The target is a dinitrogenase iron-molybdenum cofactor biosynthesis domain-containing protein from Draconibacterium.

Target sequence: MKKVAIPIANKKISEYLCGCSHFAFYDMDTKNTTISKKEVIDFSNADEVRLWIKNNGITDLILHRIKKELIGIFTSEKINLFVGVPMVSAGQIIEAYRCGKLESDKKIITEITN

Starting nanobody, numbered sequentially along the chain: QVQLVESGGGSVQAGGSLRLSCAASGSNFRILDTGWYRQAPGKQRELVAAIYSDGSTYYADFVKGRFTISRDNAKNTVYLQMNSLKPEDTAVYYCKALIARGKSGVRIRYYWGQGTQVTVSS

Predicted complex (target, then binder):
Amino acid sequence: MKKVAIPIANKKISEYLCGCSHFAFYDMDTKNTTISKKEVIDFSNADEVRLWIKNNGITDLILHRIKKELIGIFTSEKINLFVGVPMVSAGQIIEAYRCGKLESDKKIITEITN
Amino acid sequence: QVQLVESGGGSVQAGGSLRLSCAASGSNFRILDTGWYRQAPGKQRELVAAIYSDGSTYYADFVKGRFTISRDNAKNTVYLQMNSLKPEDTAVYYCKALIARGKSGVRIRYYWGQGTQVTVSS
Repeated sequence: MKKVAIPIANKKISEYLCGCSHFAFYDMDTKNTTISKKEVIDFSNADEVRLWIKNNGITDLILHRIKKELIGIFTSEKINLFVGVPMVSAGQIIEAYRCGKLESDKKIITEITN
Repeated sequence: QVQLVESGGGSVQAGGSLRLSCAASGSNFRILDTGWYRQAPGKQRELVAAIYSDGSTYYADFVKGRFTISRDNAKNTVYLQMNSLKPEDTAVYYCKALIARGKSGVRIRYYWGQGTQVTVSS
């Protein structure tokens, strides 16, 4: 079972996790979509991140940008992490995800390593 | 699936040298950065050296110019040349790589190797 999380700002994928207004959650088996309420999650705190993942049943996370420090946490929690996805609507992103067509901006991927 | 394999460990006398290799194998991946870590018995794992995608490097203070990290992109291999080895360098050495997989490298995660033992006798 896969449940995909996409952080949202201004009806598009958020540039960063910390700047999002909410999350869109997609259950890939049931095709249900849910929206998180506004919450403050300290993504620099590994225990808060682990609890958020467990409480929401997240398996996949799709992002535009990410701070490198978070990649280790998501790796240890076995999250399928996708980065560099264009700043478009969640609907467009989830359709590309379903079709195996997600692509990244290579400049964003390169930024992570610096 | 991507797999990291360390090699080149072993036993040497103090003042000796060893060259560790970290080879990545698999399909459809690119290595973004690689770090060497070590863990001595009863101690926490600590970063020794790293090489980043732009070719820049980092060295922990305790290596003091004795170790050199380098990479061969054609072989997907990162090396740690360890010179002037001391008994306190005795540890299991692990490589850790940030790897991008999939289309344009969209899927990102860290991978760890299994470790290679380095033993330096006085």

All structures and binding effects described here come from computational prediction, and none has been measured.

Against the starting design, K103G with S104H, both in CDR3, likely loses on binding. Binder K103 forms a salt bridge with target E103, which glycine has no side chain to maintain. The backbone hydrogen bond from binder S104 to target S104 also goes, and the histidine only grazes target L102 and E103. Either loss could matter, and the starting sequence remains the working design.

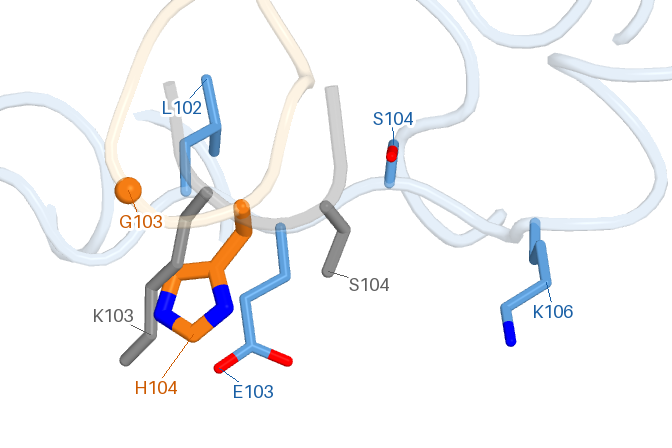
Binder edits K103G and S104H, with old side chains in gray, new ones in orange, and target L102, E103, S104 and K106 in blue. Only one of the repeated predictions is pictured each time, with dashes for its possible hydrogen bonds; the text counts only contacts that most of the models share.

The next candidate, Y52K in CDR2 with R107L in CDR3, is a predicted improvement on the working design. Leucine gives up the arginine's hydrogen bond to target N80 but still lies against N80 and F82, whose aromatic ring may suit a nonpolar neighbor. K52, like the tyrosine before it, makes only glancing contact. The credit cannot be divided, and both edits are carried forward.

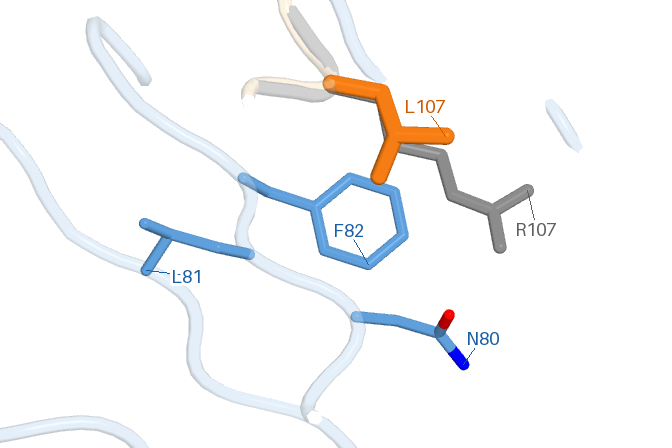
Binder edit R107L beside target N80, L81 and F82.

S104R with Y110D, both in CDR3, yields a binder expected to grip the target less firmly than the working design. R104 keeps the backbone hydrogen bond to target S104. Aspartate hydrogen-bonds to target T75 but gives up the tyrosine's packing against I71 and G72, while binder L32 and I108 lose touch with target I109. Uncovering nonpolar surface plausibly explains the setback, and the pair is dropped.

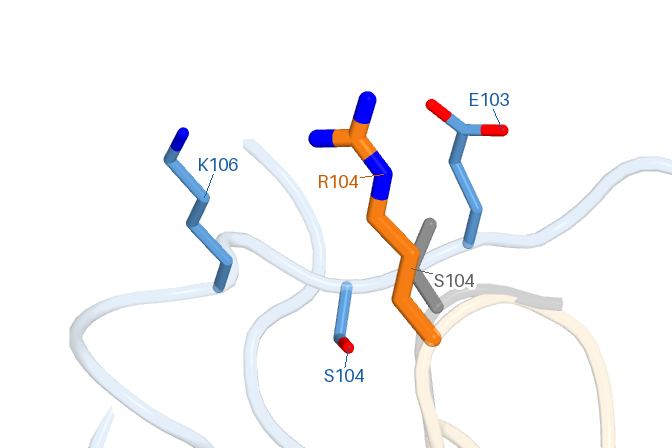
Binder edit S104R near target E103, S104 and K106.

Against the working design, D54N in CDR2 with I108V in CDR3 likely ties on binding. Binder D54 only brushes target N114, so it seems to have little to lose. Valine no longer reaches target I109, but retains contact with I71, V83 and I112 and the backbone pairing with L81, which may be enough. Neither edit is adopted.

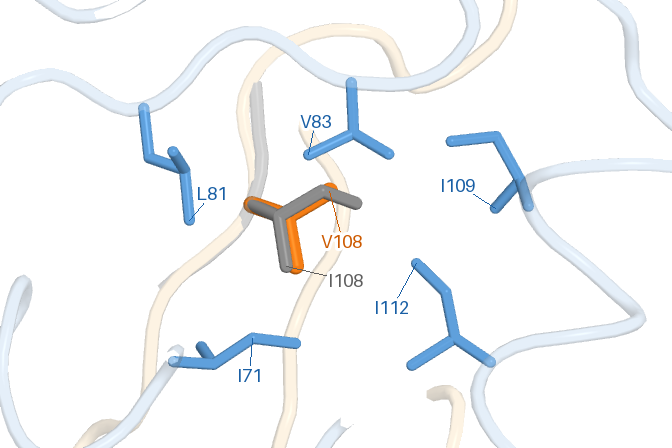
Binder edit I108V among target I71, L81, V83, I109 and I112.

Combining S53N in CDR2 with R109L in CDR3 brings a large predicted regression. In the working design, binder S53 hydrogen-bonds to target T113 and binder R109 rests against target T75. The candidate cannot be placed reliably on the target, so there are no new contacts to explain the result. Both original residues stay.

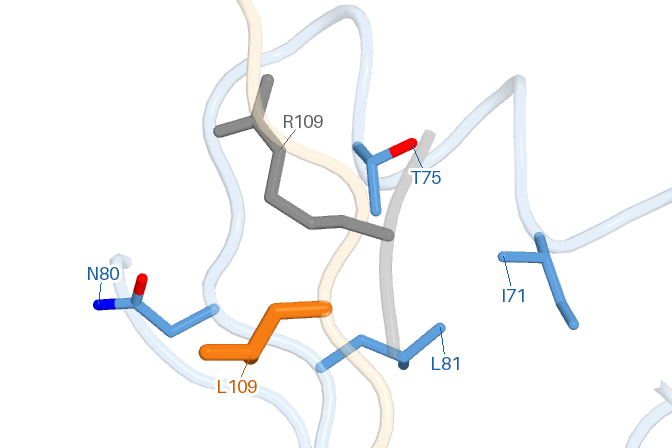
Binder edit R109L with target I71, T75, N80 and L81.

G105P alone, in CDR3, yields a binder modelled to hold the target about as firmly as the working design. Where glycine skims the surface, the proline ring nestles against target F82, Y97 and L102. Its neighbor, binder V106, exchanges contacts with target F82 and E103 for contact with I109 and a backbone hydrogen bond to S104. Gains and losses may cancel, and the edit is not kept.

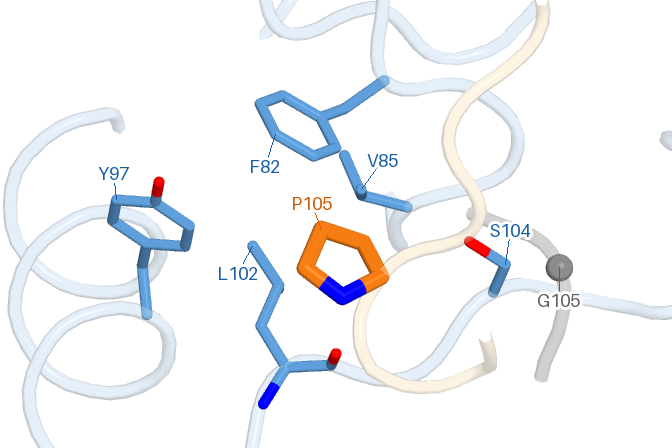
Binder edit G105P near target F82, Y97 and L102, with the old binder laid onto the new pose.

Against the working design, Y110T likely loses heavily on binding. Threonine hydrogen-bonds to target T75 but does not replace the ring's coverage of I71 and G72. Binder I108 also loses contact with target I71 and I109. This single edit isolates the value of Y110, which stays. Glycine leaves an open patch on a helix, and a broad aromatic ring probably fits there far better than a short polar group.

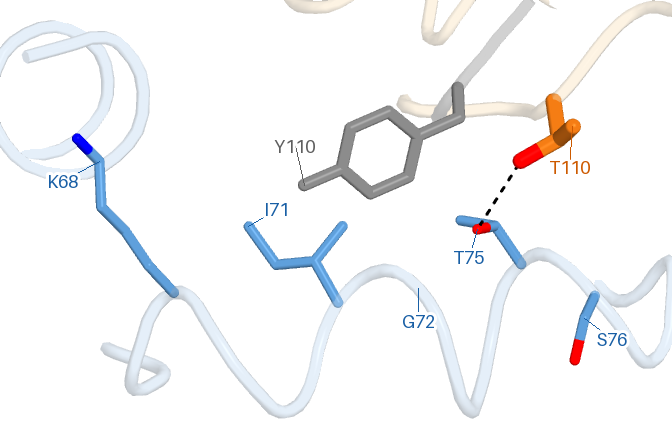
Binder edit Y110T beside target K68, I71, G72 and T75.

The candidate with R30T in CDR1 and L98V in CDR3 is a large computed step backward. Binder R30 has only a faint contact with target I109 and T110, and threonine has no steady one. Binder L98 reaches target I71, whereas the shorter valine falls short. That hydrophobic contact seems the likelier cause, though the edits are not separated. Both are discarded.

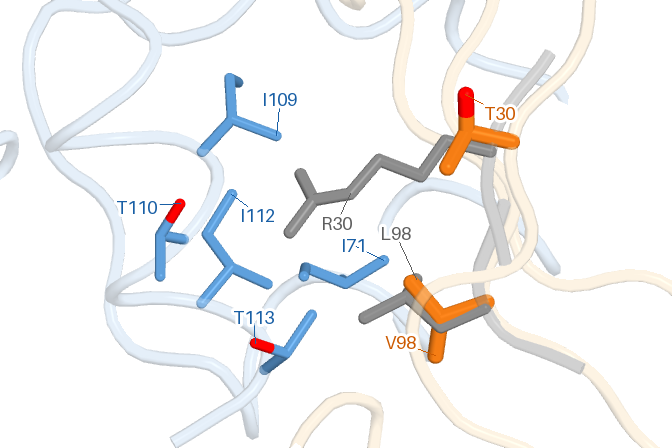
Binder edits L98V and R30T with target I71, I109, T110, I112 and T113.

V106A with I108L, both in CDR3, gives a weaker predicted grip than the working design. The backbone hydrogen bonds to target V83 and L81 survive. However, alanine loses the valine's contacts with target F82, E103 and S104, and leucine loses the isoleucine's contacts with I71 and I112. Backbone pairing apparently needs well-fitting side chains around it. The working design is unchanged.

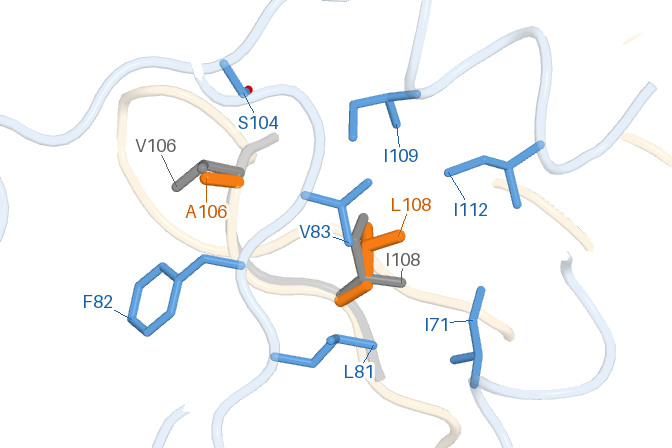
Binder edits V106A and I108L among target I71, L81, F82, V83 and I112.

Against the working design, D33E in CDR1 likely wins on binding. Both acids form a salt bridge with target K68, and glutamate actually gives up a contact with target T113. Its extra methylene may let the charges meet with less strain, although the contacts alone do not explain the gain. E33 is carried forward.

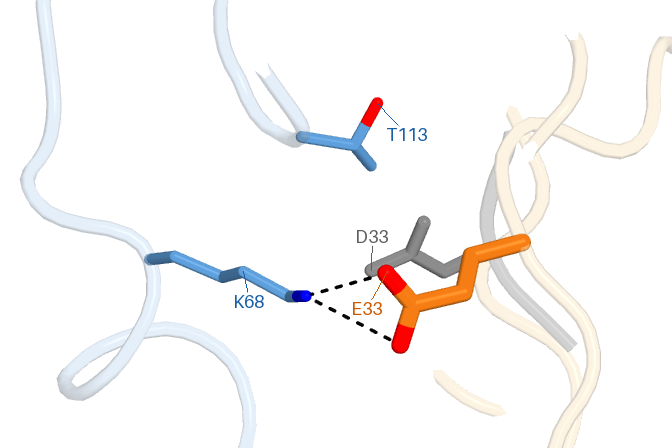
Binder edit D33E with target K68 and T113.

For G105F with V106N, in CDR3, the prediction is essentially no change from the working design. Phenylalanine, despite its bulk, merely grazes target S104 and I109, as glycine does. Asparagine keeps the backbone pairing with target V83 and trades packing against F82 and E103 for a hydrogen bond to the L102 backbone. New polar contacts may offset the lost packing. Neither edit is retained.

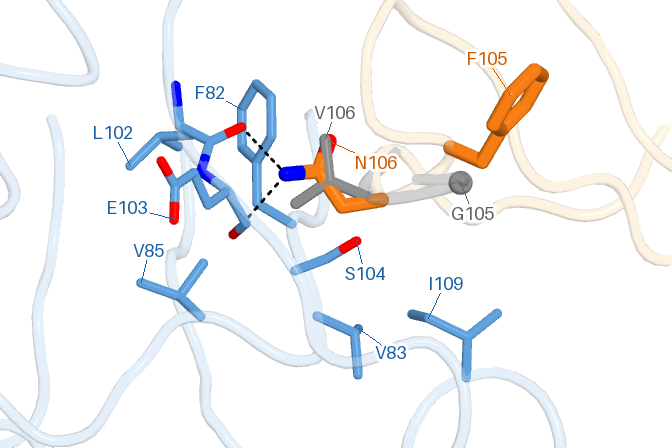
Binder edits G105F and V106N near target F82, V83, L102, S104 and I109.

K52Y in CDR2 with L107E in CDR3 yields a binder expected to hold on less firmly. In the current working design, binder K52 lies against target T113 and hydrogen-bonds to its backbone, and the restored tyrosine hardly reaches it. Glutamate loses contact with target N80 and puts a charge beside the nonpolar F82. Either edit could be costly, and both are rejected.

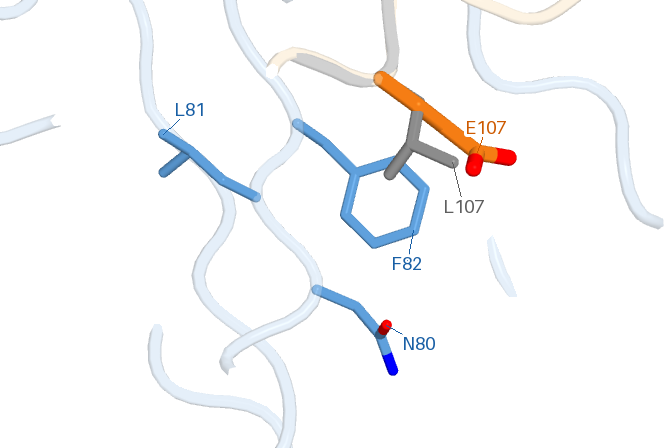
Binder edit L107E beside target N80, L81 and F82.

Against the working design, R101E with G105P, both in CDR3, likely comes out ahead on binding. Proline again meets target F82, Y97 and L102, and the backbones of binder K103 and V106 gain hydrogen bonds to target S104, replacing the one from binder S104. Binder position 101 has no steady contact before or after. Because proline alone tied earlier, the gain may depend on the charge reversal or on E33 now being present, and the contacts cannot say which. Both edits join the working design.

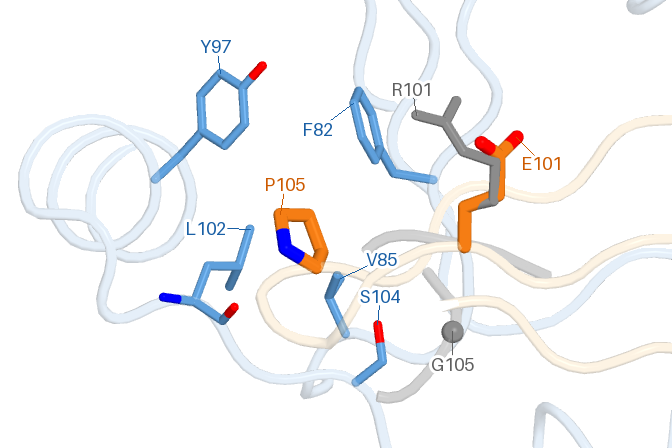
Binder edits G105P and R101E with target F82, Y97, L102 and S104, the old binder laid onto the new pose.

Pairing L32H in CDR1 with Y110T in CDR3 is a steep predicted regression. Binder position 32 leaves target I109 to lie against K68 and hydrogen-bond to the I112 backbone, and the salt bridge from binder E33 disappears. Threonine again fails to cover target I71 and G72. Since Y110T was very damaging alone, this says little about the histidine itself. Neither is kept.

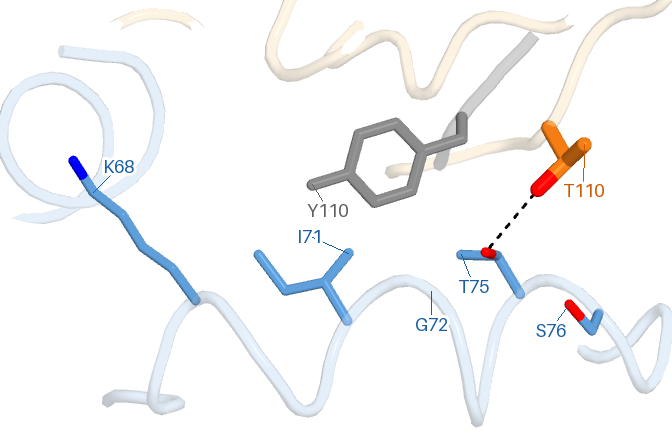
Binder edit Y110T with target K68, I71, G72, T75 and S76.

S104V with V106I, in CDR3, produces a much weaker modelled grip than the working design. Valine cannot make the serine's hydrogen bond to target E103. Isoleucine adds contacts with target F82, L102 and E103, but binder P105 parts from target Y97 and binder K103 loses its backbone bond to target S104. The added bulk may distort the loop, so the new packing does not compensate. The pair is set aside.

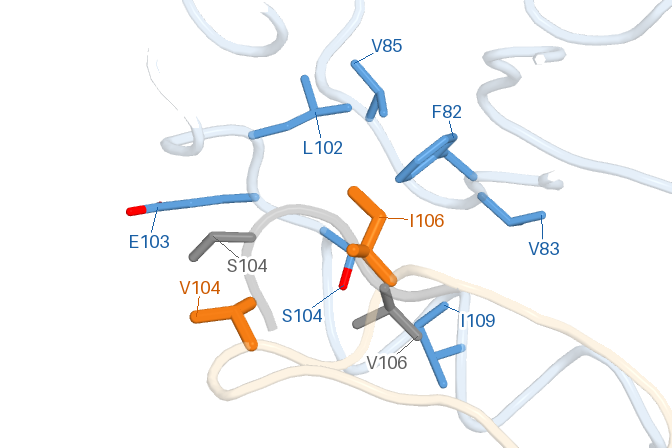
Binder edits S104V and V106I near target F82, V83, L102, E103 and S104.

Against the working design, I108L with Y110P likely loses on binding by a wide margin. Leucine keeps the backbone pairing with target L81 and much of the nearby packing. Proline touches only target T75 and, perhaps for lack of an amide hydrogen, loses the backbone bond to it. Binder E33 and K52 also lose their bonds to target K68 and T113, suggesting a disturbance beyond CDR3. The working design stands.

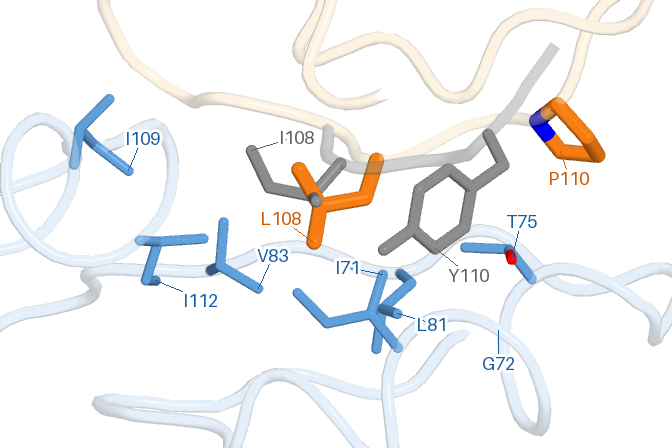
Binder edits I108L and Y110P among target I71, G72, T75, L81 and V83.

The candidate carrying I108V and Y110G is a large computed regression as well. Glycine scarcely contacts target T75, and valine holds only to target L81. The binder shifts on the target, and its E33 and K52 bonds are lost. I108V appeared tolerable when Y110 was present, so removing the ring is the likelier cause. Both edits are dropped.

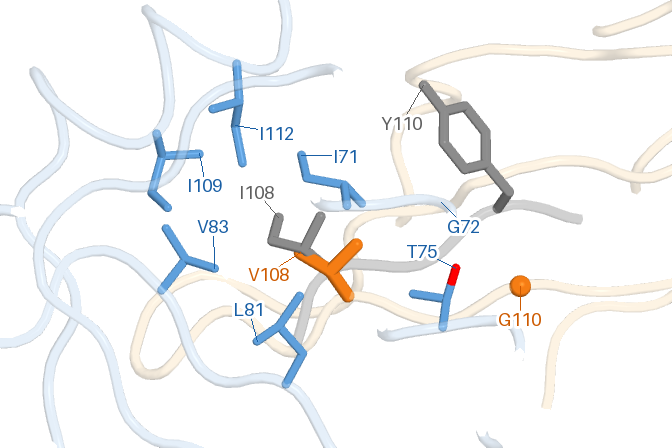
Binder edits I108V and Y110G among target I71, G72, T75, L81 and I112.

L32F in CDR1 yields a binder predicted to grip far less firmly than the working design. Phenylalanine keeps the leucine's contact with target I109 and adds one with T113, so the contacts do not explain the loss. A rigid ring may simply fit poorly against this helix. L32 stays.

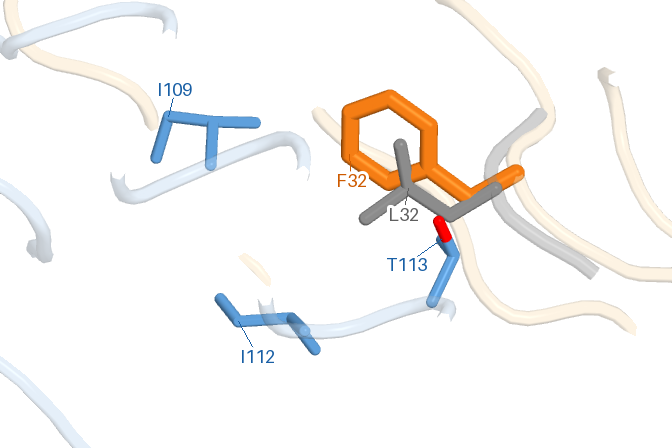
Binder edit L32F beside target I109, I112 and T113.

The best design overall carries D33E, Y52K, R101E, G105P and R107L. It is predicted to bind far better than the starting nanobody, and its interface is modelled with confidence.

Final sequence: QVQLVESGGGSVQAGGSLRLSCAASGSNFRILETGWYRQAPGKQRELVAAIKSDGSTYYADFVKGRFTISRDNAKNTVYLQMNSLKPEDTAVYYCKALIAEGKSPVLIRYYWGQGTQVTVSS

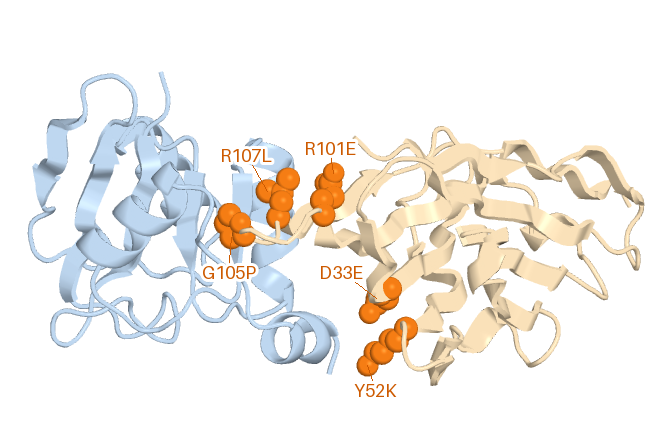
The whole final complex, with the target in pale blue, the binder in pale orange and the side chains that differ from the start as orange spheres.

For this target, the predictions favor a CDR3 that pairs its backbone with the target strand, binder V106 to target V83 and binder I108 to target L81, and surrounds that pairing with nonpolar side chains. The clearest preference is for tyrosine at binder position 110, lying across target I71, G72 and T75. The favored design also uses L98 to reach target I71, I108 to fill the space among target I71, V83, I109 and I112, and L107 to meet target F82. Its P105, a gain in company with E101 and E33, sits against target F82, Y97 and L102.

Around this core, the predictions favor glutamate at binder position 33 for target K68, and leucine over phenylalanine at position 32. They also support, with less certainty because the edits came in pairs, lysine at binder position 52 for the target T113 backbone and a small polar serine at binder position 104. They argue against replacing Y110 with a smaller, nonaromatic residue, and suggest caution about shortening L98, trimming V106 to alanine, enlarging positions 104 and 106 together, putting an acid at 107, or changing S53 and R109 at once.